# Interface substitutions in a nanobody designed against a phosphoesterase

The target was a phosphoesterase with the sequence: MLLVAVSDSHDNIAAIKKLGDALRSRGVSLVIHAGDWVSPFTARFLREAVGEGVRVVGVWGNNEGERPYFLEVAKKFNVEIAGDAAELEVAGRKIAVYHGTSPVLLKALAESGLYDIVIYGHTHQAVIEKRGRTLVVNPGELCGCLTGRSSYALINVEKLEVDLIYLT

The starting nanobody, numbered sequentially along its chain, was: QVQLVESGGGLVQAGGSLRLSCVVSGSISGLIIYGWYRQAPGKQRELVAAILDRGGTVYVDSVKGRFTISKDNAKKTVYLQMNSLKPEDTADYFCNLAMLGFEEEHVWGQGTQVTVSS

In silico complex, binder last:
């Protein structure tokens, strides 16, 4: 089962569209957005980019200022918003998603031993590491706005294998 | 509406033990992380240990092997067992509950003082 992790899209619609182009025909089942979407309409554009057959799950970052309206748009476009954190069980793997606004809470999730995969964002720096049994992934920034490099992570859930892929 | 009440602090000699308790009241929801933090005079509050609602635990290196965080769901109580105490463990200890739901919420207790004498 293939999962794509993104974070920190920061209203970059062009980057969202490039992501959709890159994912077309790859057989991706799930897209996880680890927060800092910013505007509600980015939920629509992500749905449109990845198509109707892909489950989309997101969490808040520290920059969503219009959360009630965001939830309305997300519902309309079948984008699941789990709030500040998500817990998923996918292909027998336990996954936590948290933007990482609190480094202490990120540490707790990443080092607790409860999860196979922890996905975060916030720092705009792509990271792939292991902490005990847990694969800890920051997909980097989708926006490319701070580093000049747009990225996402492609995760084989069953194998716990991660590829960091740059769009720019 | 969520409240935390700590107890169990006090004065203890180096090498001794204390057990801190944090009684949780009110409604909780979301992904729950319980934490014990400490703050020494003139220093920032720092994490000591955390326990997720489902039982996973995390410790900072300075307390590993000496401190144990646990919870009793029936008593709605989070514990910090502190063994082999050192003078550098002297601090105010605070219970924290983080609720990661649709909004991130943190609730803090009032603190309990631990003083470790040499």
């Amino acid at each position: 089962m293939l999962l794509v992790a993104v974070s920190d899209s920061h209203d970059n619609i062009a980057a969202i569209k490039k992501l959709g182009d890159a994912l077309r025909s790859r057989g991706v089942s799930l897209v996880i957005h680890a927060g800092d979407w910013v505007s509600p309409f980015t939920a629509r554009f992500l749905r449109e980019a990845v198509g109707e057959g892909v489950r989309v799950v997101g969490v808040w970052g520290n920059n969503e200022g219009e959360r009630p309206y965001f939830l309305e748009v997300a519902k309309k476009f079948n984008v699941e918003i789990a709030g500040d954190a998500a817990e998923l069980e996918v292909a027998g793997r336990k996954i936590a998603v948290y933007h990482g606004t609190s480094p202490v809470l990120l540490k707790a999730l990443a080092e607790s031993g409860l999860y196979d995969i922890v996905i975060y964002g916030h720092t705009h720096q792509a990271v792939i590491e292991k902490r005990g049994r847990t694969l800890v992934v920051n997909p980097g920034e989708l926006c490319g706005c701070l580093t000049g490099r747009s990225s996402y992570a492609l995760i084989n859930v069953e194998k716990l294998e991660v590829d960091l892929i740059y769009l720019t | 509406q969520v409240q935390l009440v700590e107890s169990g602090g006090g004065l203890v000699q180096a090498g001794g033990s204390l057990r801190l308790s944090c009684v949780v009241s009110g409604s909780i929801s979301g992904l729950i992380i319980y934490g014990w933090y400490r703050q020494a005079p003139g220093k920032q509050r720092e994490l000591v240990a955390a326990i997720l609602d489902r039982g996973g635990t995390v410790y900072v290196d300075s307390v590993k092997g000496r401190f144990t965080i646990s919870k009793d769901n029936a008593k709605k109580t989070v514990y910090l067992q502190m063994n082999s105490l050192k003078p550098e463990d002297t601090a105010d200890y605070f219970c924290n509950l983080a609720m990661l739901g649709f909004e991130e919420e943190h609730v803090w207790g009032q603190g309990t003082q631990v003083t470790v004498s040499s």

Every structure and binding outcome described here was computed rather than measured.

## 1. L31->N

The binder carrying L31->N was predicted to bind far less well than the starting design, which remained the parent sequence. In CDR1, L31 had rested against target E87 and L109, whereas the variant could not be placed reliably on the target. Asparagine is close to leucine in size but polar, so it probably made a poor partner for L109.

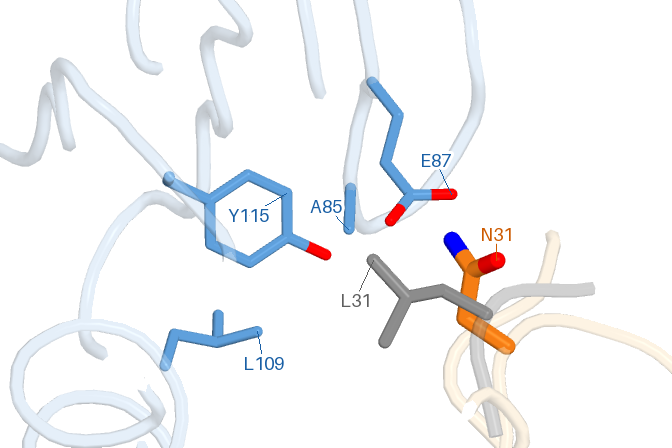
L31->N is shown with the old side chain in gray, the new one in orange, and target A85, E87, L109 and Y115 in blue. Throughout, dashed lines are the polar contacts of just the one model drawn; a bond that most other predictions lack is treated as absent in the text.

## 2. V58->I/E104->D

The V58->I/E104->D substitutions sharply reduced predicted affinity and were discarded. Binder V58, in CDR2, had lain against target K107, A108, E111 and S112, while E104, in CDR3, had hydrogen-bonded to target Y98 and, through its backbone, to D84. No dependable complex emerged for the variant. Although both changes were conservative, either the added bulk or the shorter reach could have been responsible.

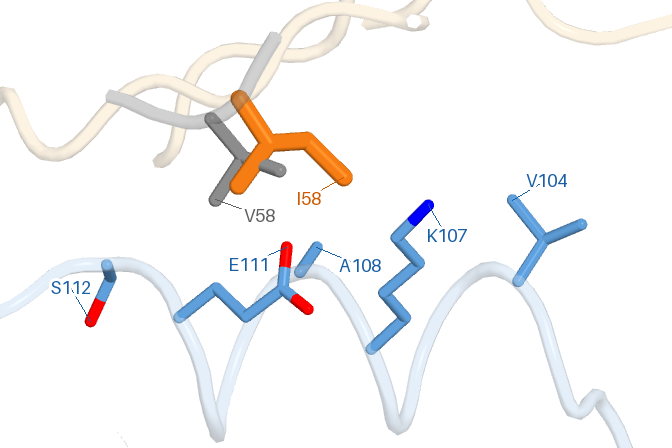
V58->I is shown with target V104, K107, A108, E111 and S112.

## 3. E103->Y

E103->Y strengthened predicted binding, and this variant became the parent sequence. The CDR3 glutamate had only grazed target R67 and D84. Tyrosine packed against R67 and made a backbone hydrogen bond to D84, while neighbouring binder F102 gained packing against target W60. An aromatic ring offers arginine a broad surface to lie on, which may have helped seat the loop.

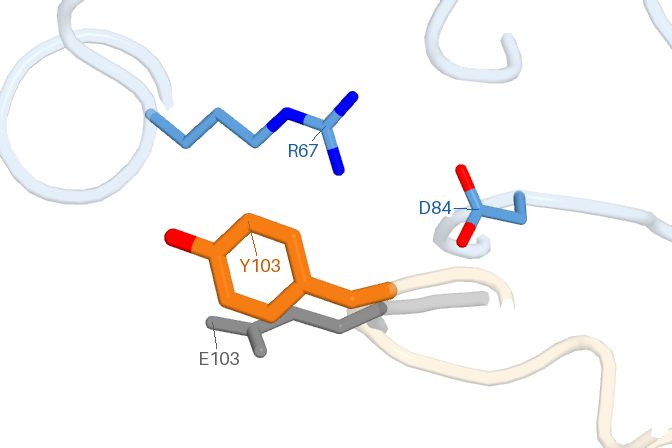
E103->Y is shown with target R67 and D84.

## 4. R54->P

With R54->P present, the binder's hold on the target was expected to stay about the same, and the parent sequence was kept. In CDR2, R54 had formed a salt bridge with target E87 and touched L114. Proline retained only the L114 contact, suggesting that the charge pair contributed little overall, as is common for salt bridges exposed to water.

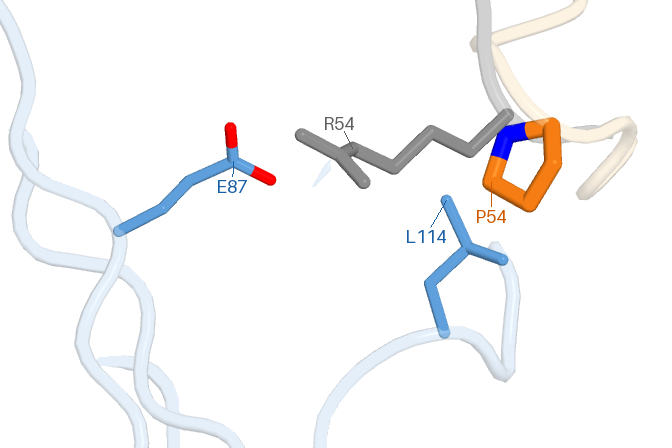
R54->P is shown with target E87 and L114.

## 5. L52->K/L100->V

In predicted binding, L52->K/L100->V came out far behind the parent sequence and was dropped. Binder L52, in CDR2, had nestled among target A108, S112, L114 and Y115, and L100, in CDR3, against target D84, A85, Y98 and L105. The variant had no convincing binding mode. Lysine may have brought a charge into a largely nonpolar patch and valine may have fallen short of its partners, but these effects were not separated.

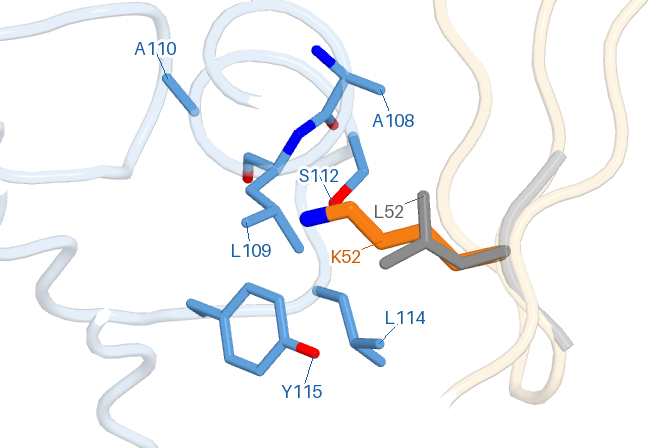
L52->K is laid onto the parent's pose beside target A108, L109, A110, S112, L114 and Y115.

## 6. I33->G

The complex with the I33->G variant was predicted to be much weaker than that of the parent sequence, so isoleucine stayed. This CDR1 side chain had covered L105, A108 and L109 on a target helix, and without it the binder's position became uncertain. Glycine presumably left a gap in the hydrophobic packing and may also have loosened the backbone.

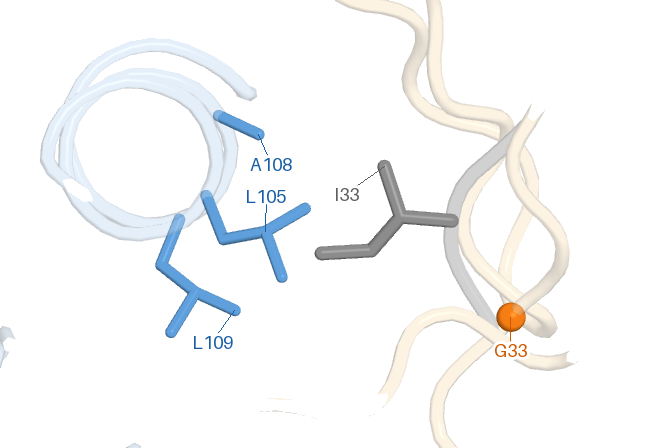
I33->G is shown with target L105, A108 and L109.

## 7. R54->H

The binder carrying R54->H roughly matched the parent sequence in predicted binding and did not replace it. Histidine gave up the salt bridge to target E87 and the packing against L114, merely brushing both residues. As with proline, the result implied that arginine's charge was dispensable here.

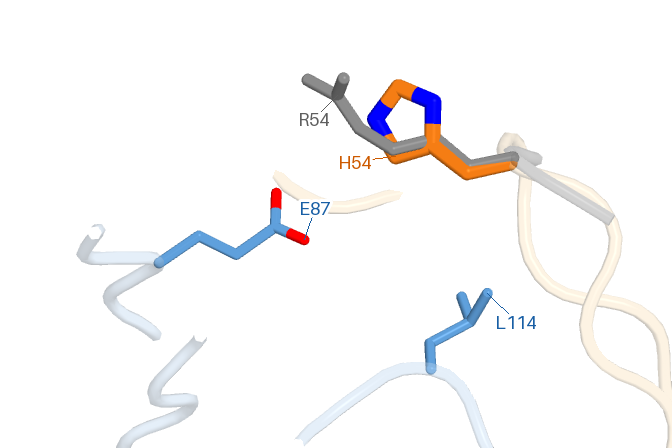
R54->H is shown with target E87 and L114.

## 8. T57->N/E104->Y

The T57->N/E104->Y substitutions greatly reduced computed affinity and were not kept. Binder T57, in CDR2, had made only marginal contact with target E111 and S112, whereas E104 had hydrogen-bonded to target D84 and Y98 and leaned on L105. The variant yielded no trustworthy arrangement. Its more extensive contacts made position 104 the likelier cause, although this pair alone could not establish that.

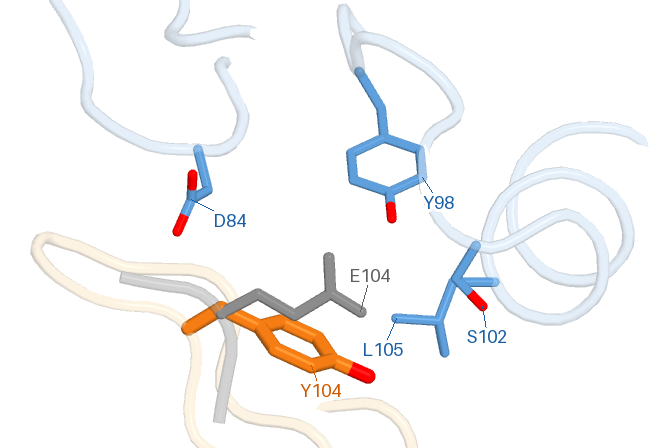
E104->Y is laid onto the parent's pose beside target D84, Y98, S102 and L105.

## 9. R54->Y/V58->R

R54->Y/V58->R severely weakened modelled binding, leaving the parent sequence unchanged. Binder R54 had engaged target E87 and L114, and V58 had sat against target K107, A108 and E111. The variant's contacts could not be assigned with confidence. A long, positive arginine may have fitted poorly beside K107, but the tyrosine could also have contributed.

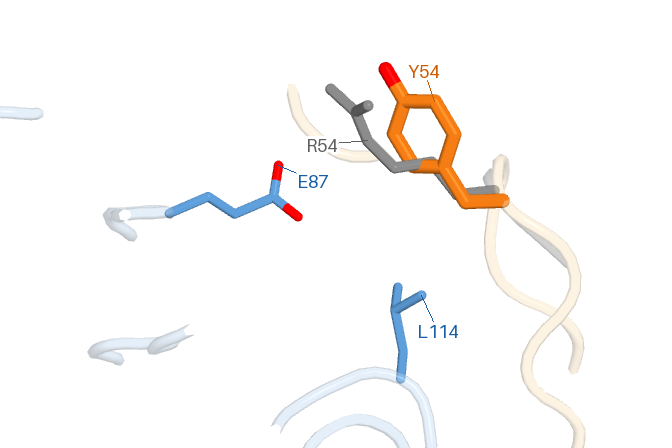
R54->Y is laid onto the parent's pose beside target E87 and L114.

## 10. I28->T/D53->Q

With I28->T/D53->Q present, the binder's hold was predicted to tighten, and both substitutions entered the parent sequence. Neither position 28 in CDR1 nor position 53 in CDR2 touched the target consistently, before or after, although binder L31 gained packing against target A85. Direct contacts therefore did not explain the improvement. An effect on loop shape was plausible, but neither substitution could be credited individually.

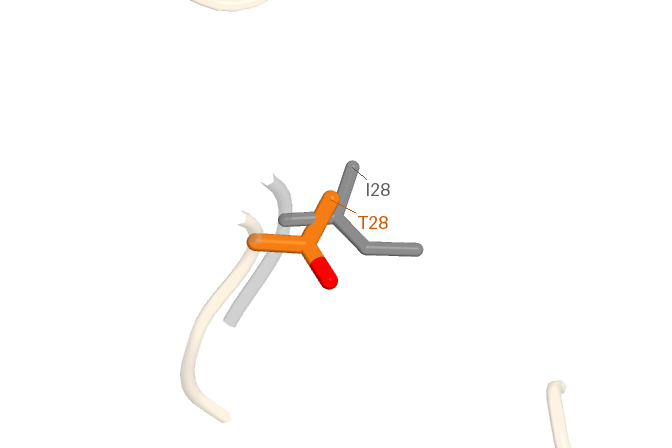
I28->T is shown with no target residue near enough to be drawn.

## 11. E104->Y

On its own, E104->Y came out far behind the parent sequence in predicted binding and was rejected. Tyrosine lost the hydrogen bonds to target D84 and Y98 and the packing on L105, and only skimmed D84. Binder F102 and Y103 also stopped packing against target R67, with F102 now meeting A82 and G83. The ring appeared too bulky for this site and probably displaced the surrounding loop.

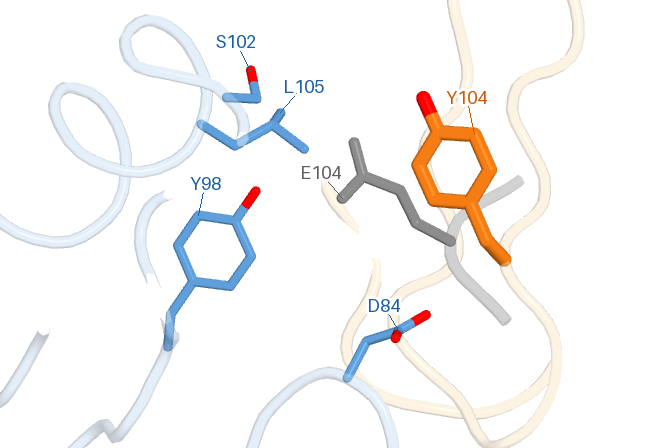
E104->Y is shown with target D84, Y98, S102 and L105.

## 12. R54->Y

The complex with the R54->Y variant was modelled as less tight, so the parent sequence stood. In this parent, binder R54 lay near the like-charged target K94 rather than pairing with E87. Tyrosine removed that possible repulsion but scarcely reached target L114, and binder V58 lost contact with target K107 and S112. Since proline and histidine had been tolerated in the previous parent, the larger ring may have disturbed the seating of CDR2.

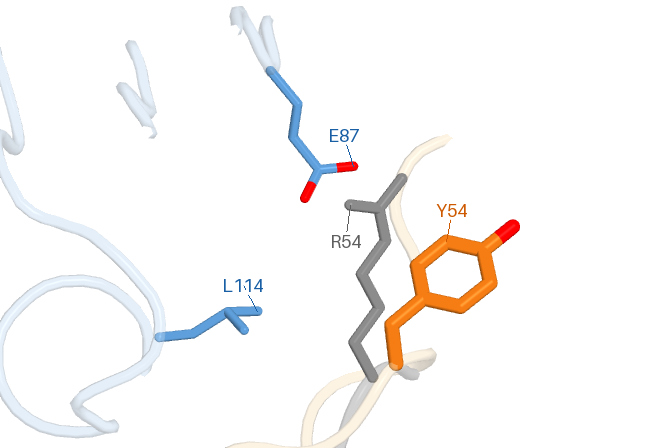
R54->Y is shown with target E87 and L114.

## 13. L52->S/G56->H

The binder carrying L52->S/G56->H fell far short of the parent sequence in predicted binding and was set aside. In CDR2, L52 had filled the patch formed by target A108, S112, L114 and Y115, while G56 had lightly touched S112 and L114. No well-defined complex was obtained. Serine could have left the patch uncovered, histidine could have crowded its edge, or both.

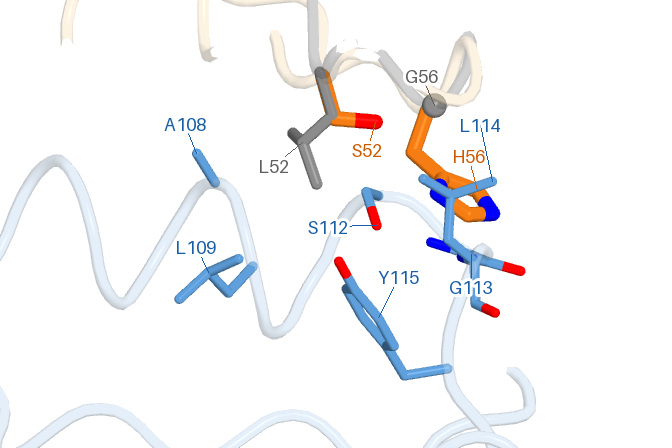
L52->S/G56->H is laid onto the parent's pose beside target A108, L109, S112, G113, L114 and Y115.

## 14. E104->G

The E104->G substitution reduced predicted affinity and was not adopted. Glycine preserved the backbone hydrogen bond to target D84 but lost the contacts with Y98 and L105. Binder L100 also came away from target L105, and F102 lost its packing and hydrogen bond with target R67 while gaining contact with A82 and G83. A side chain at position 104 thus seemed to help hold CDR3 in place.

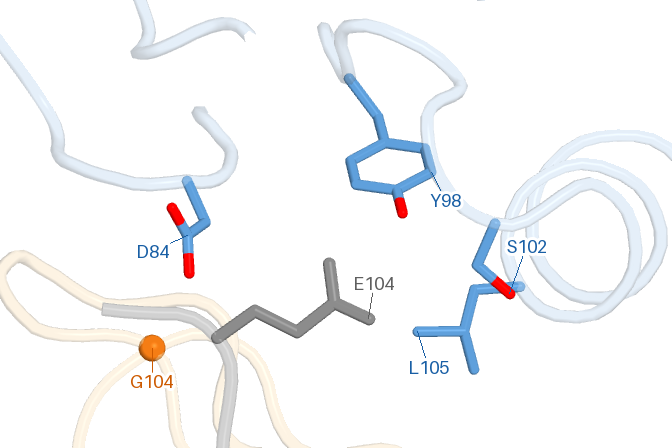
E104->G is shown with target D84, Y98, S102 and L105.

## 15. F102->L

F102->L greatly weakened predicted binding, and phenylalanine was retained. This CDR3 residue had packed against target W60, R67, P68 and L71. Leucine kept the backbone hydrogen bonds to W60 and R67 but none of that packing. The site apparently needed the reach and flat face of the ring, which hydrophobicity alone did not supply.

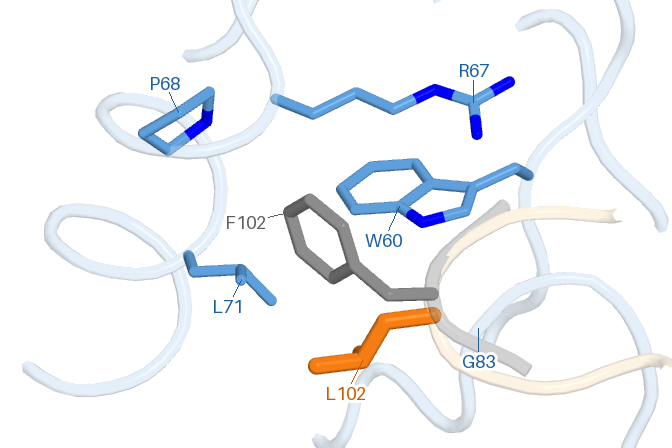
F102->L is shown with target W60, R67, P68, L71 and G83.

## 16. E104->T

With E104->T present, the binder's hold was expected to tighten, and the variant became the parent sequence. Threonine gave up the contacts with target Y98 and L105, kept the backbone hydrogen bond to D84, and added a side-chain hydrogen bond to D84. Placing a hydroxyl rather than another carboxylate near this aspartate probably outweighed the packing lost elsewhere, between binder I33, V58 and L100 and target L105, S112 and D84, respectively.

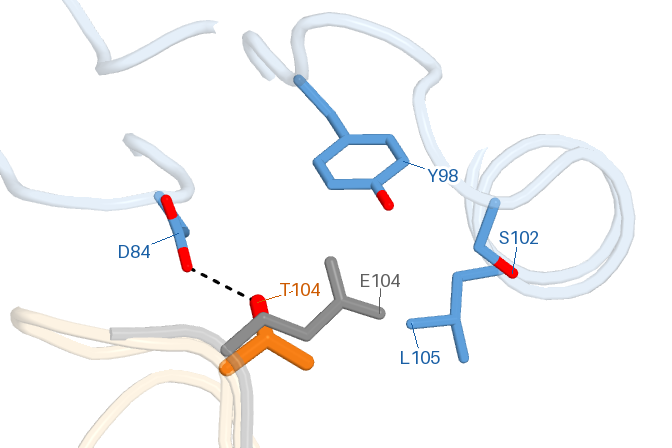
E104->T is shown with target D84, Y98, S102 and L105.

## 17. G56->S

G56->S came out far behind the parent sequence in computed binding and was not carried forward. Where the CDR2 glycine had hardly touched target S112, serine packed against it and hydrogen-bonded to its backbone. Binder I33, R54 and F102 also gained contact with target L105, L114 and L71, respectively. However, binder I33 lost target L109, framework Y37 lost V104, and L52 lost Y115. The new side chain may have shifted the binder off more valuable packing, although the contacts alone did not explain so large a decline.

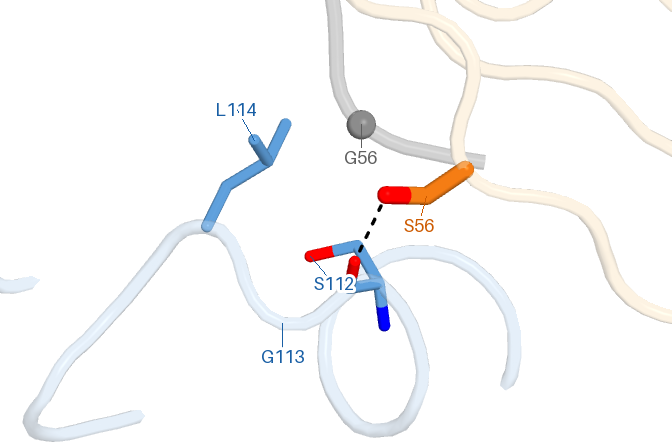
G56->S is shown with target S112, G113 and L114.

## The final design and what the predictions favored

The best design was variant 16, which carried I28->T/D53->Q/E103->Y/E104->T and was predicted to bind far better than the starting nanobody, with a confidently modelled interface.

Its sequence was: QVQLVESGGGLVQAGGSLRLSCVVSGSTSGLIIYGWYRQAPGKQRELVAAILQRGGTVYVDSVKGRFTISKDNAKKTVYLQMNSLKPEDTADYFCNLAMLGFYTEHVWGQGTQVTVSS

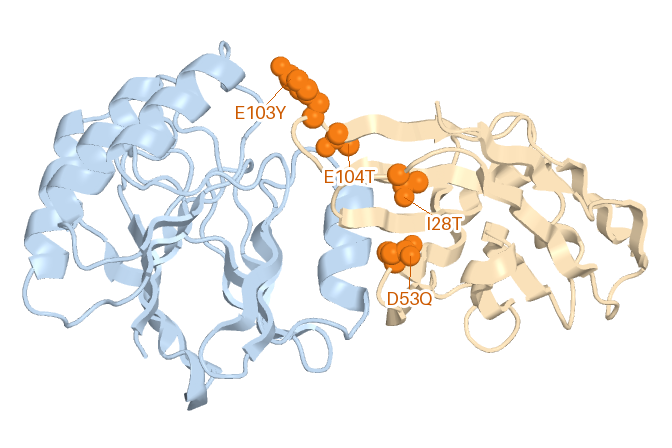
The final complex is shown with the target in pale blue, the binder in pale orange, and the side chains that differ from the start as orange spheres.

The predictions favored nonpolar coverage of the target helix from V104 to S112 and the adjoining L114 and Y115. Binder L31 and I33 had the clearest support, whereas L52, V58 and L100 were changed only in paired substitutions. Binder Y37, L47, A98 and H106 also met this helix but were never varied.

In CDR3, the predictions favored phenylalanine at 102 against target W60, R67 and P68, tyrosine at 103 against R67, and a small hydrogen-bond donor, threonine, at 104 beside target D84. Backbone hydrogen bonds from binder G101 and T104 also tied the loop to D84.

Binder position 54 tolerated proline or histidine, while position 56 fared best as glycine. The predictions argued against asparagine at 31, glycine at 33 or 104, leucine at 102, and tyrosine at 54 or 104, and suggested that a new hydrogen bond helped only when the surrounding interface could accommodate it.